The target is a bacterial ferredoxin: MKVKVIRDLCIGAASCVVIAPKVFQLDSEGKAIVLDQKGMSDQIILDAAKSCPTQAIIVEDDEGNQLYP

The starting antibody Fv, with each chain numbered sequentially, is: VH: EVQLLESGGGLVQPGGSLRLSCAASGFTVSEYYMSWVRQAPGKGLEWVSSIVGRRGHIYYADSVKGRFTISRDNSKNTLYLQMNSLRAEDTAVYYCARVTKKSPKDAGAFDVWGQGTTVTVSS VL: QAVLTQPASLSASPGASASLTCTLRSGINVGIYSVYWYQQKPGSPPQYLLRYLSDSIKQQGSGVPSRFSGSKDASANAGILLISGLQSEDEADYYCMIWHGTDVVFGGGTKLTVL

Predicted starting complex, target first:
Amino acid sequence: MKVKVIRDLCIGAASCVVIAPKVFQLDSEGKAIVLDQKGMSDQIILDAAKSCPTQAIIVEDDEGNQLYP
Amino acid sequence: EVQLLESGGGLVQPGGSLRLSCAASGFTVSEYYMSWVRQAPGKGLEWVSSIVGRRGHIYYADSVKGRFTISRDNSKNTLYLQMNSLRAEDTAVYYCARVTKKSPKDAGAFDVWGQGTTVTVSS
Amino acid sequence: QAVLTQPASLSASPGASASLTCTLRSGINVGIYSVYWYQQKPGSPPQYLLRYLSDSIKQQGSGVPSRFSGSKDASANAGILLISGLQSEDEADYYCMIWHGTDVVFGGGTKLTVL
Repeated sequence: MKVKVIRDLCIGAASCVVIAPKVFQLDSEGKAIVLDQKGMSDQIILDAAKSCPTQAIIVEDDEGNQLYP
Repeated sequence: EVQLLESGGGLVQPGGSLRLSCAASGFTVSEYYMSWVRQAPGKGLEWVSSIVGRRGHIYYADSVKGRFTISRDNSKNTLYLQMNSLRAEDTAVYYCARVTKKSPKDAGAFDVWGQGTTVTVSS
Repeated sequence: QAVLTQPASLSASPGASASLTCTLRSGINVGIYSVYWYQQKPGSPPQYLLRYLSDSIKQQGSGVPSRFSGSKDASANAGILLISGLQSEDEADYYCMIWHGTDVVFGGGTKLTVL
């Protein structure tokens, strides 16, 4: 499972960082960025993506198919 | 000197239409997440609609979907709310509000509000 | 079921403290949401006070006195706004807010009276 943050949409509400702290971090501008860690389950990563109020987090399977949104 | 000024409120019959404007000064509207929030007389705050990002992603509350359209004109630095098929329950003060981006840790707060414009939907 | 529930009113004496609660609906865990607080005085728009997500992610609005603070009560599934050293100008309506899905959700508001 691969994740990407659309920076222009991110408002920094930070729920994703609380839900999946090994995957997401806030940078110096308060925007969510993806870490190079894979220590969280696919469901937790999906839950973190769904917590984003602007749907700024894109989730893909390993074949490149978009799973969320 | 950051300010938001709403206008366009008034008295309108049920089923009618009205267009609200929110003129922004001291900042560039397209750089911020902008919202309309309303308050019926004697009631609490209710979110109506938002527009986010430079490309303009748009969200609506269920109560207004299909009837209201948020937009902005970046050349005029102005946010709009087109309200169609108005109902008595749309009667409220309509506020324009800006989501902060002052600090990474402040993200998501409505930090600037206009004074509001009053919409009355009545026979 | 309202997403956010606030008591309609609360009274406290000058100099005392007031603890305003914002309870999230069962199934919506307060621990993962930033809880935003706004003050509204009669005839005026709301004003942003503060946001609390955790002790490491919390902010005060510009010009908001430090006697306003946020916290959470996990056992009650609630965000908390604490106002200490109450002053007469703290008499106002107070709203909590969260980002829930793509929606902005406000609580019903608490009218704080300082007697």

The structures and the effect of each mutation are inferred from computational predictions, not measured.

Imagine a candidate that differs from the start only by light tryptophan 99 to lysine, in CDR-L3. How would its affinity compare? It is predicted to be lower. Neither version settles into a reliable position on the target, so contacts cannot explain the decline. The start remains the working design.

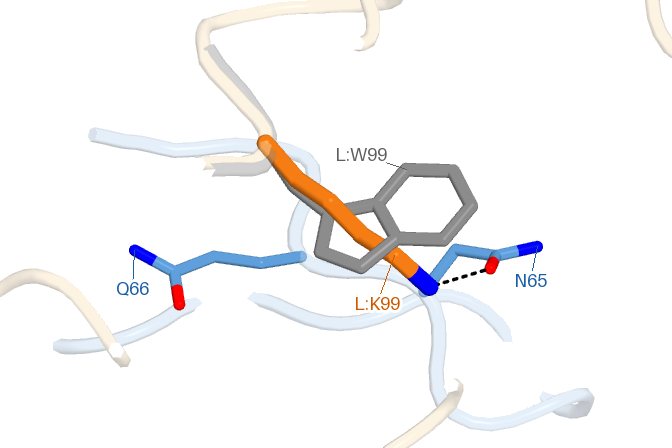
Light tryptophan 99 to lysine, with the old binder laid onto the new pose, showing the old side chain in gray, the new in orange, and target Asn65 and Gln66 in blue. Here and below, any dashes link polar atoms that lie close in one sampled model; a bond that most other predictions lack is treated as absent in the text.

Should you expect heavy histidine 57 to arginine, in CDR-H2, to boost binding? Yes, a large boost is predicted. The binder now has a well-defined placement, with heavy Arg57 hydrogen bonding to the backbone of target Thr54 and Gln55. Arginine is long and rich in hydrogen bond donors, so it plausibly reaches carbonyls that histidine cannot. This candidate becomes the working design.

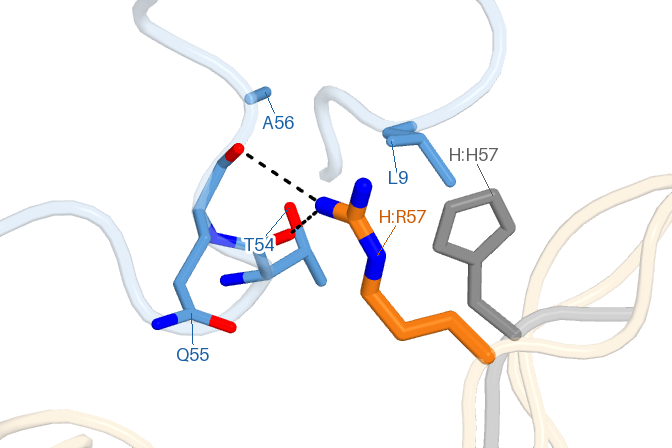
Heavy histidine 57 to arginine, with target Leu9, Thr54, Gln55 and Ala56.

Does heavy tyrosine 33 to valine, in CDR-H1, together with heavy aspartate 106 to asparagine, in CDR-H3, impair binding? Yes, predicted binding is severely impaired. Heavy Tyr33 rests against target Thr54, while heavy Asp106 has no consistent partner. With both changed, the placement becomes uncertain. Losing the ring is a plausible cause, but neither mutation is tested alone.

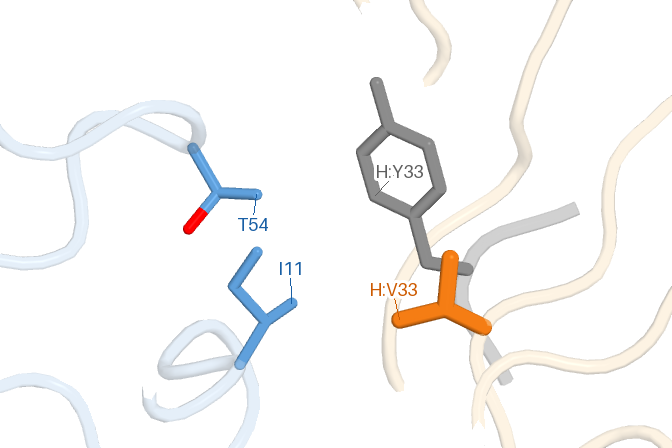
Heavy tyrosine 33 to valine, with target Ile11 and Thr54.

Can you tell whether heavy proline 104 to asparagine, in CDR-H3, improves or worsens binding? It worsens modelled binding. The proline lies against target Glu29, whereas asparagine finds no lasting contact. Proline also restricts the backbone, so it may help hold this loop in shape.

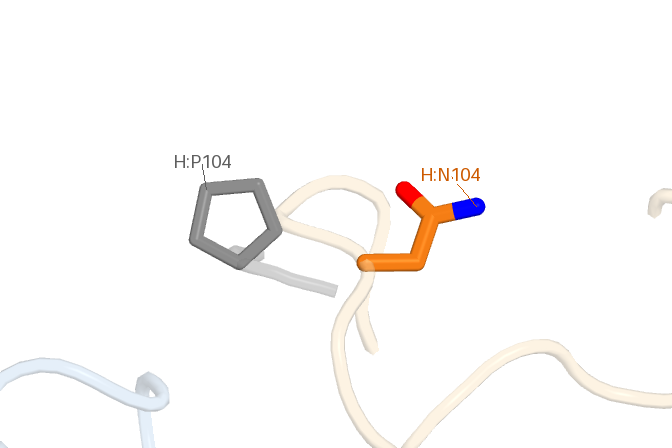
Heavy proline 104 to asparagine, with the old binder laid onto the new pose and no target residue close enough to draw.

Is a candidate with light isoleucine 32 to tryptophan and light isoleucine 57 to tryptophan worth synthesizing for tighter binding? No, it is expected to bind far worse. Light Ile32, in CDR-L1, nestles against target Val18 and Ile19 and makes a backbone hydrogen bond to target Ser15. Light Ile57, in CDR-L2, meets target Leu26. The candidate has no dependable placement, perhaps because one or both rings are too bulky for these hydrophobic patches.

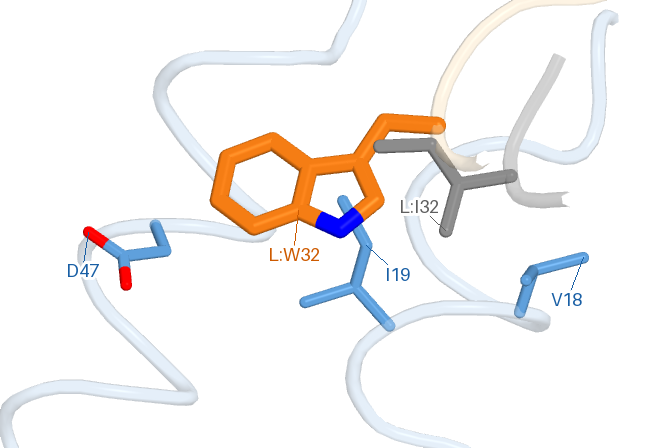
Light isoleucine 32 to tryptophan, with target Val18, Ile19 and Asp47.

Suppose the only mutation is light tyrosine 33 to tryptophan, in CDR-L1. How would affinity compare with the working design? Computed affinity is much lower. The tyrosine only grazes target Ser15, yet replacing it leaves the binding arrangement unresolved. So faint a contact does not explain the loss, though the larger ring might disturb the loop.

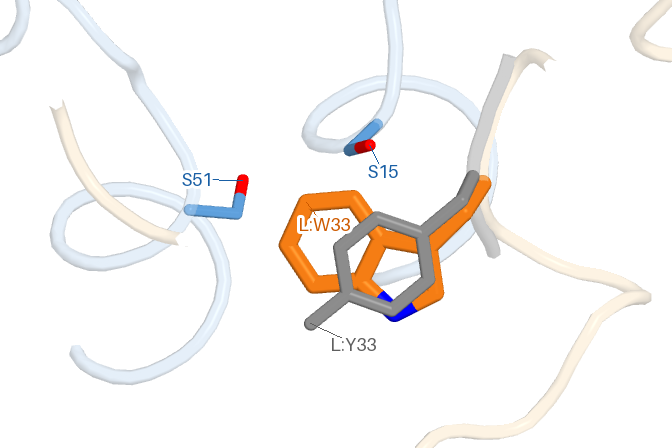
Light tyrosine 33 to tryptophan, laid onto the earlier design's pose, with target Ser15 and Ser51.

Would you expect a boost from heavy glycine 108 to serine plus light isoleucine 57 to tyrosine? No, expect a steep decline. Heavy Gly108, in CDR-H3, shares a backbone-to-backbone hydrogen bond with target Ile11, a close approach that may leave little room for a side chain. Tyrosine could also crowd target Leu26, where light Ile57 sits. The candidate cannot be placed reliably, and either mutation could be responsible.

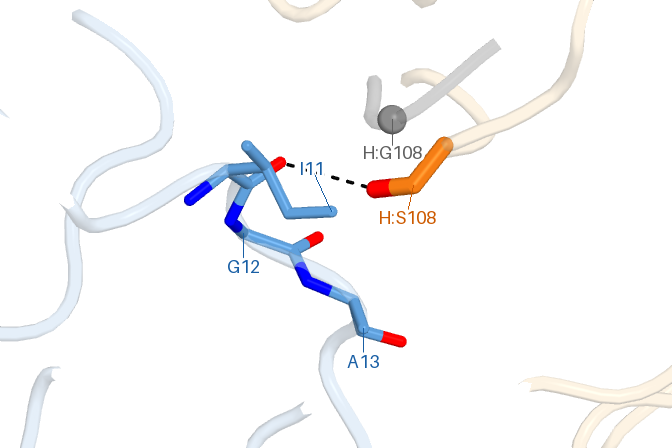
Heavy glycine 108 to serine, with target Ile11, Gly12 and Ala13.

Does heavy threonine 100 to asparagine, in CDR-H3, impair binding? No, it improves predicted binding. Threonine has no persistent target contact, and asparagine only brushes target Ile11. However, neighboring heavy Lys101 now presses against that isoleucine, while also approaching the like charge of target Lys31. The benefit may therefore be indirect, through a shift in the loop. The working design takes on this mutation.

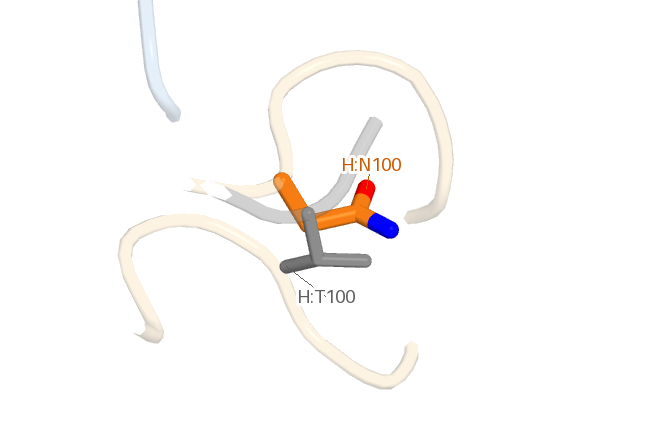
Heavy threonine 100 to asparagine, with no target residue close enough to draw.

Does pairing light isoleucine 57 to phenylalanine with light glycine 101 to glutamate improve or worsen binding? It greatly worsens modelled binding. Light Gly101, in CDR-L3, skims target Lys50, Cys52 and Pro53. Glutamate might seem a good partner for that lysine, but no trustworthy arrangement emerges. The cause could be crowding there, or the new ring beside target Leu26.

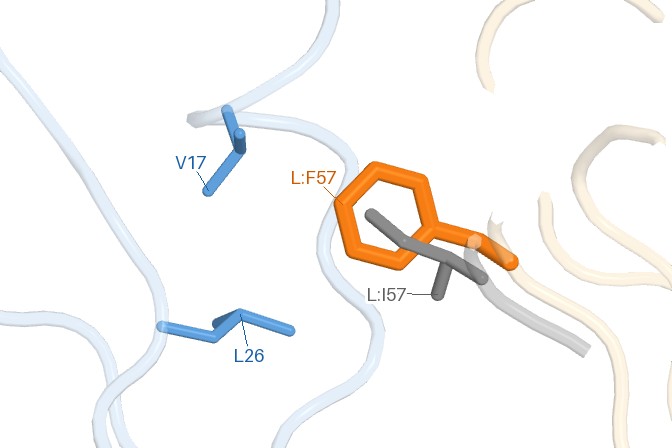
Light isoleucine 57 to phenylalanine, with target Val17 and Leu26.

If your goal is tighter binding, is heavy glycine 53 to lysine with light arginine 51 to tyrosine worth making? No, the prediction is much weaker binding. Heavy Gly53, in CDR-H2, lies just within reach of target Asp8 and Leu9. Light Arg51, a framework residue, hydrogen bonds to the backbone of target Gly12. The candidate loses its clear placement, possibly through added bulk at the glycine, removal of the arginine's bond, or both.

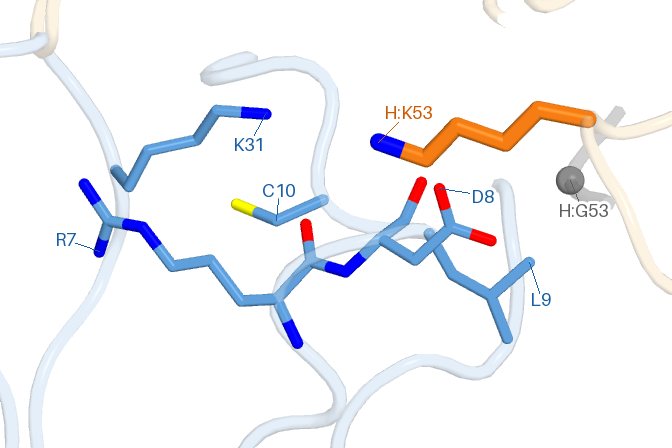
Heavy glycine 53 to lysine, laid onto the earlier design's pose, with target Arg7, Asp8, Leu9, Cys10 and Lys31.

Picture the working design with just heavy arginine 57 to phenylalanine. What happens to affinity? It is predicted to fall sharply. The arginine leans on target Leu9 and bonds to the backbone of target Thr54 and Gln55. Phenylalanine offers hydrophobic surface but no side-chain donors, and the placement turns uncertain. Together with the histidine result, this suggests that both reach and hydrogen bonding matter here.

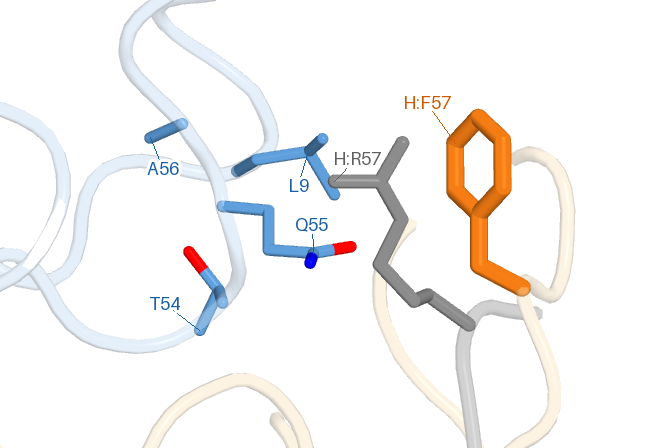
Heavy arginine 57 to phenylalanine, with target Leu9, Thr54, Gln55 and Ala56.

Should heavy lysine 101 to methionine, in CDR-H3, with light serine 54 to threonine, in CDR-L2, boost binding? Yes, a boost is predicted. Methionine gives up the lysine's salt bridge and hydrogen bond to target Asp8, and heavy Arg54 loses a backbone hydrogen bond to that same residue. But methionine keeps the contact with target Ile11 and the backbone hydrogen bond to target Lys31, adds packing against target Leu9, and removes a positive charge from beside that lysine.

Meanwhile, light Thr54 makes glancing contact with target Val18, where serine had no regular partner. A better hydrophobic fit may outweigh the lost polar bonds, although the credit cannot be divided between the mutations. Both enter the working design.

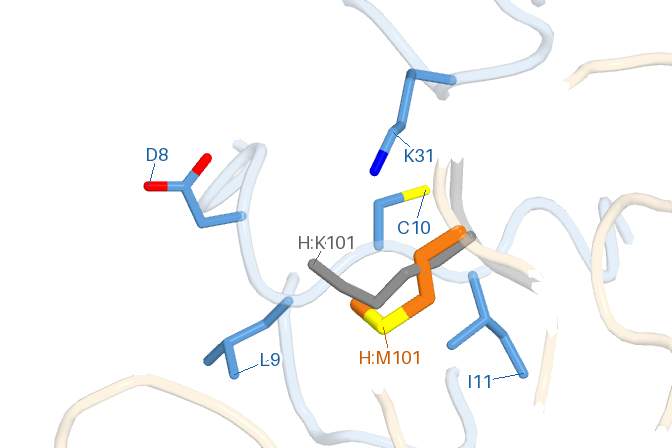
Heavy lysine 101 to methionine, with target Asp8, Leu9, Cys10, Ile11 and Lys31.

Does light arginine 51 to lysine impair binding? Yes, computed binding suffers badly. Arginine hydrogen bonds to the backbone of target Gly12, whereas lysine scarcely reaches that residue. Both are positive, so arginine's length and flat guanidinium group probably matter more than charge alone.

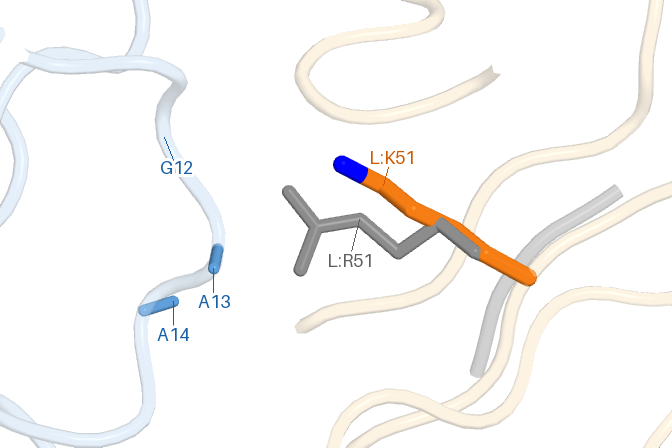
Light arginine 51 to lysine, with target Gly12, Ala13 and Ala14.

Can you tell which way light tryptophan 99 to tyrosine moves binding? It looks about neutral in the prediction. Tryptophan covers target Ile11, Ala13 and Pro53, and tyrosine keeps all but the alanine. Since lysine fares worse in the starting design, an aromatic face may be what counts. The working design keeps tryptophan.

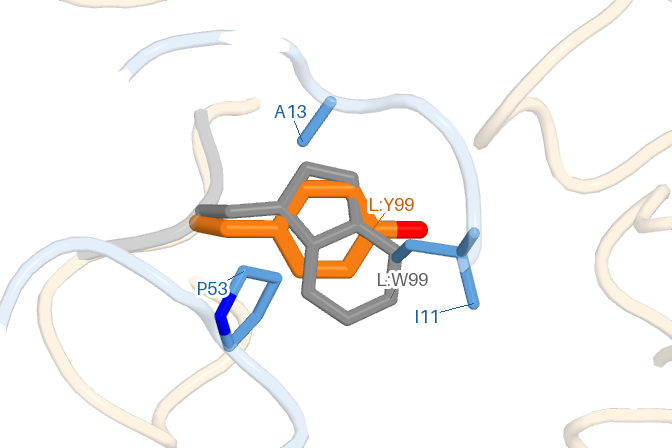
Light tryptophan 99 to tyrosine, with target Ile11, Ala13 and Pro53.

Is light tyrosine 33 to leucine, combined with light tryptophan 99 to tyrosine, worth synthesizing? No, it is predicted to bind worse. Leucine brushes target Ser15 just as tyrosine does, and light Tyr99 again meets target Ile11 and Pro53. Heavy Arg55 even gains a salt bridge to target Asp8 and packing against target Ile6 and Leu9, so the contacts do not explain the decline. Because light Tyr99 alone is about neutral, the leucine is the likelier cause.

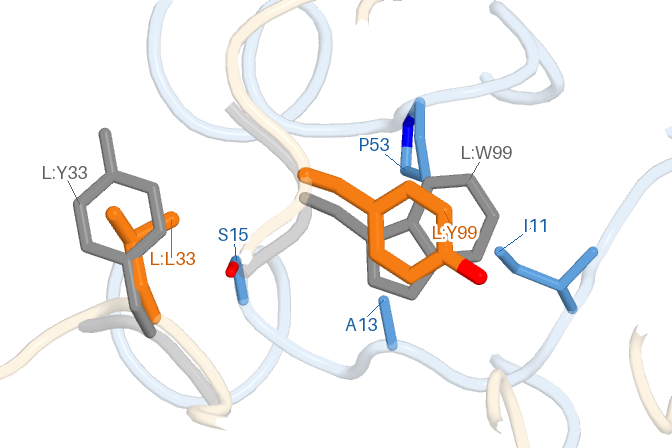
Light tryptophan 99 to tyrosine and light tyrosine 33 to leucine, with target Ile11, Ala13, Ser15 and Pro53.

Imagine changing light tyrosine 36 to lysine and light glycine 101 to isoleucine. How would affinity compare? It is modelled as far lower. Light Tyr36, in CDR-L1, borders target Gly12 and Ala13, while light Gly101 skirts target Lys50 through Pro53. These contacts are slight, yet the candidate has no settled placement. A new charge or added bulk could be responsible, and the pairing leaves this open.

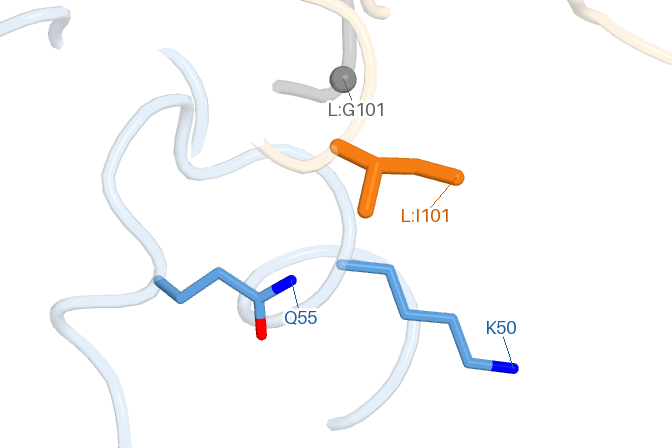
Light glycine 101 to isoleucine, with target Lys50 and Gln55.

Should you expect light isoleucine 32 to glutamate to boost binding? No, a large decline is predicted. Isoleucine lies against target Val18 and Ile19, with its backbone bonded to target Ser15, whereas the glutamate candidate finds no convincing position. Burying a carboxylate against hydrophobic side chains is costly, which probably explains the result.

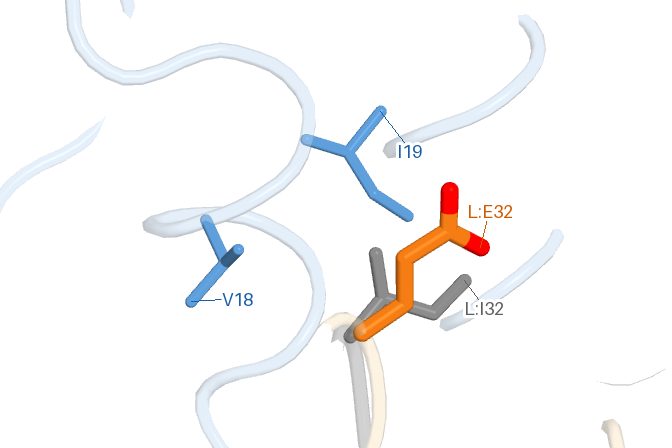
Light isoleucine 32 to glutamate, laid onto the earlier design's pose, with target Val18 and Ile19.

The best design overall carries heavy histidine 57 to arginine, heavy threonine 100 to asparagine, heavy lysine 101 to methionine and light serine 54 to threonine. It has a confidently modelled interface and is predicted to bind far better than the start.

Its sequence is: VH: EVQLLESGGGLVQPGGSLRLSCAASGFTVSEYYMSWVRQAPGKGLEWVSSIVGRRGRIYYADSVKGRFTISRDNSKNTLYLQMNSLRAEDTAVYYCARVNMKSPKDAGAFDVWGQGTTVTVSS VL: QAVLTQPASLSASPGASASLTCTLRSGINVGIYSVYWYQQKPGSPPQYLLRYLTDSIKQQGSGVPSRFSGSKDASANAGILLISGLQSEDEADYYCMIWHGTDVVFGGGTKLTVL

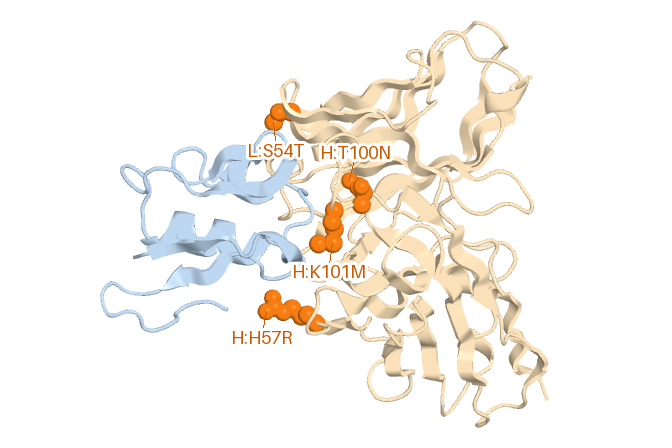
The whole final complex, with the target in pale blue, the binder in pale orange, and side chains that differ from the start as orange spheres.

Against this ferredoxin, the predictions favor hydrogen bonds to exposed target backbone, surrounded by hydrophobic packing. Arginine is preferred at heavy 57, reaching target Thr54 and Gln55, and at light 51, reaching target Gly12. Heavy Tyr59, heavy Gly108 and light Ser34 add further bonds to the target's backbone.

For packing, they favor a hydrophobic side chain such as isoleucine at light 32 against target Val18 and Ile19, an aromatic ring at light 99 over target Ile11 and Pro53, and proline at heavy 104. Heavy Tyr33, Val52, Val99 and Met101 together cover target Leu9, Ile11 and Thr54. Asparagine at heavy 100 and tyrosine at light 33 are favored despite making little direct contact.

The predictions argue against replacing either arginine, even with lysine at light 51, and against placing charge on the hydrophobic patches. Aromatic rings at light 57 and side chains in place of heavy Gly53, heavy Gly108 or light Gly101 also look risky, though that evidence comes only from paired mutations.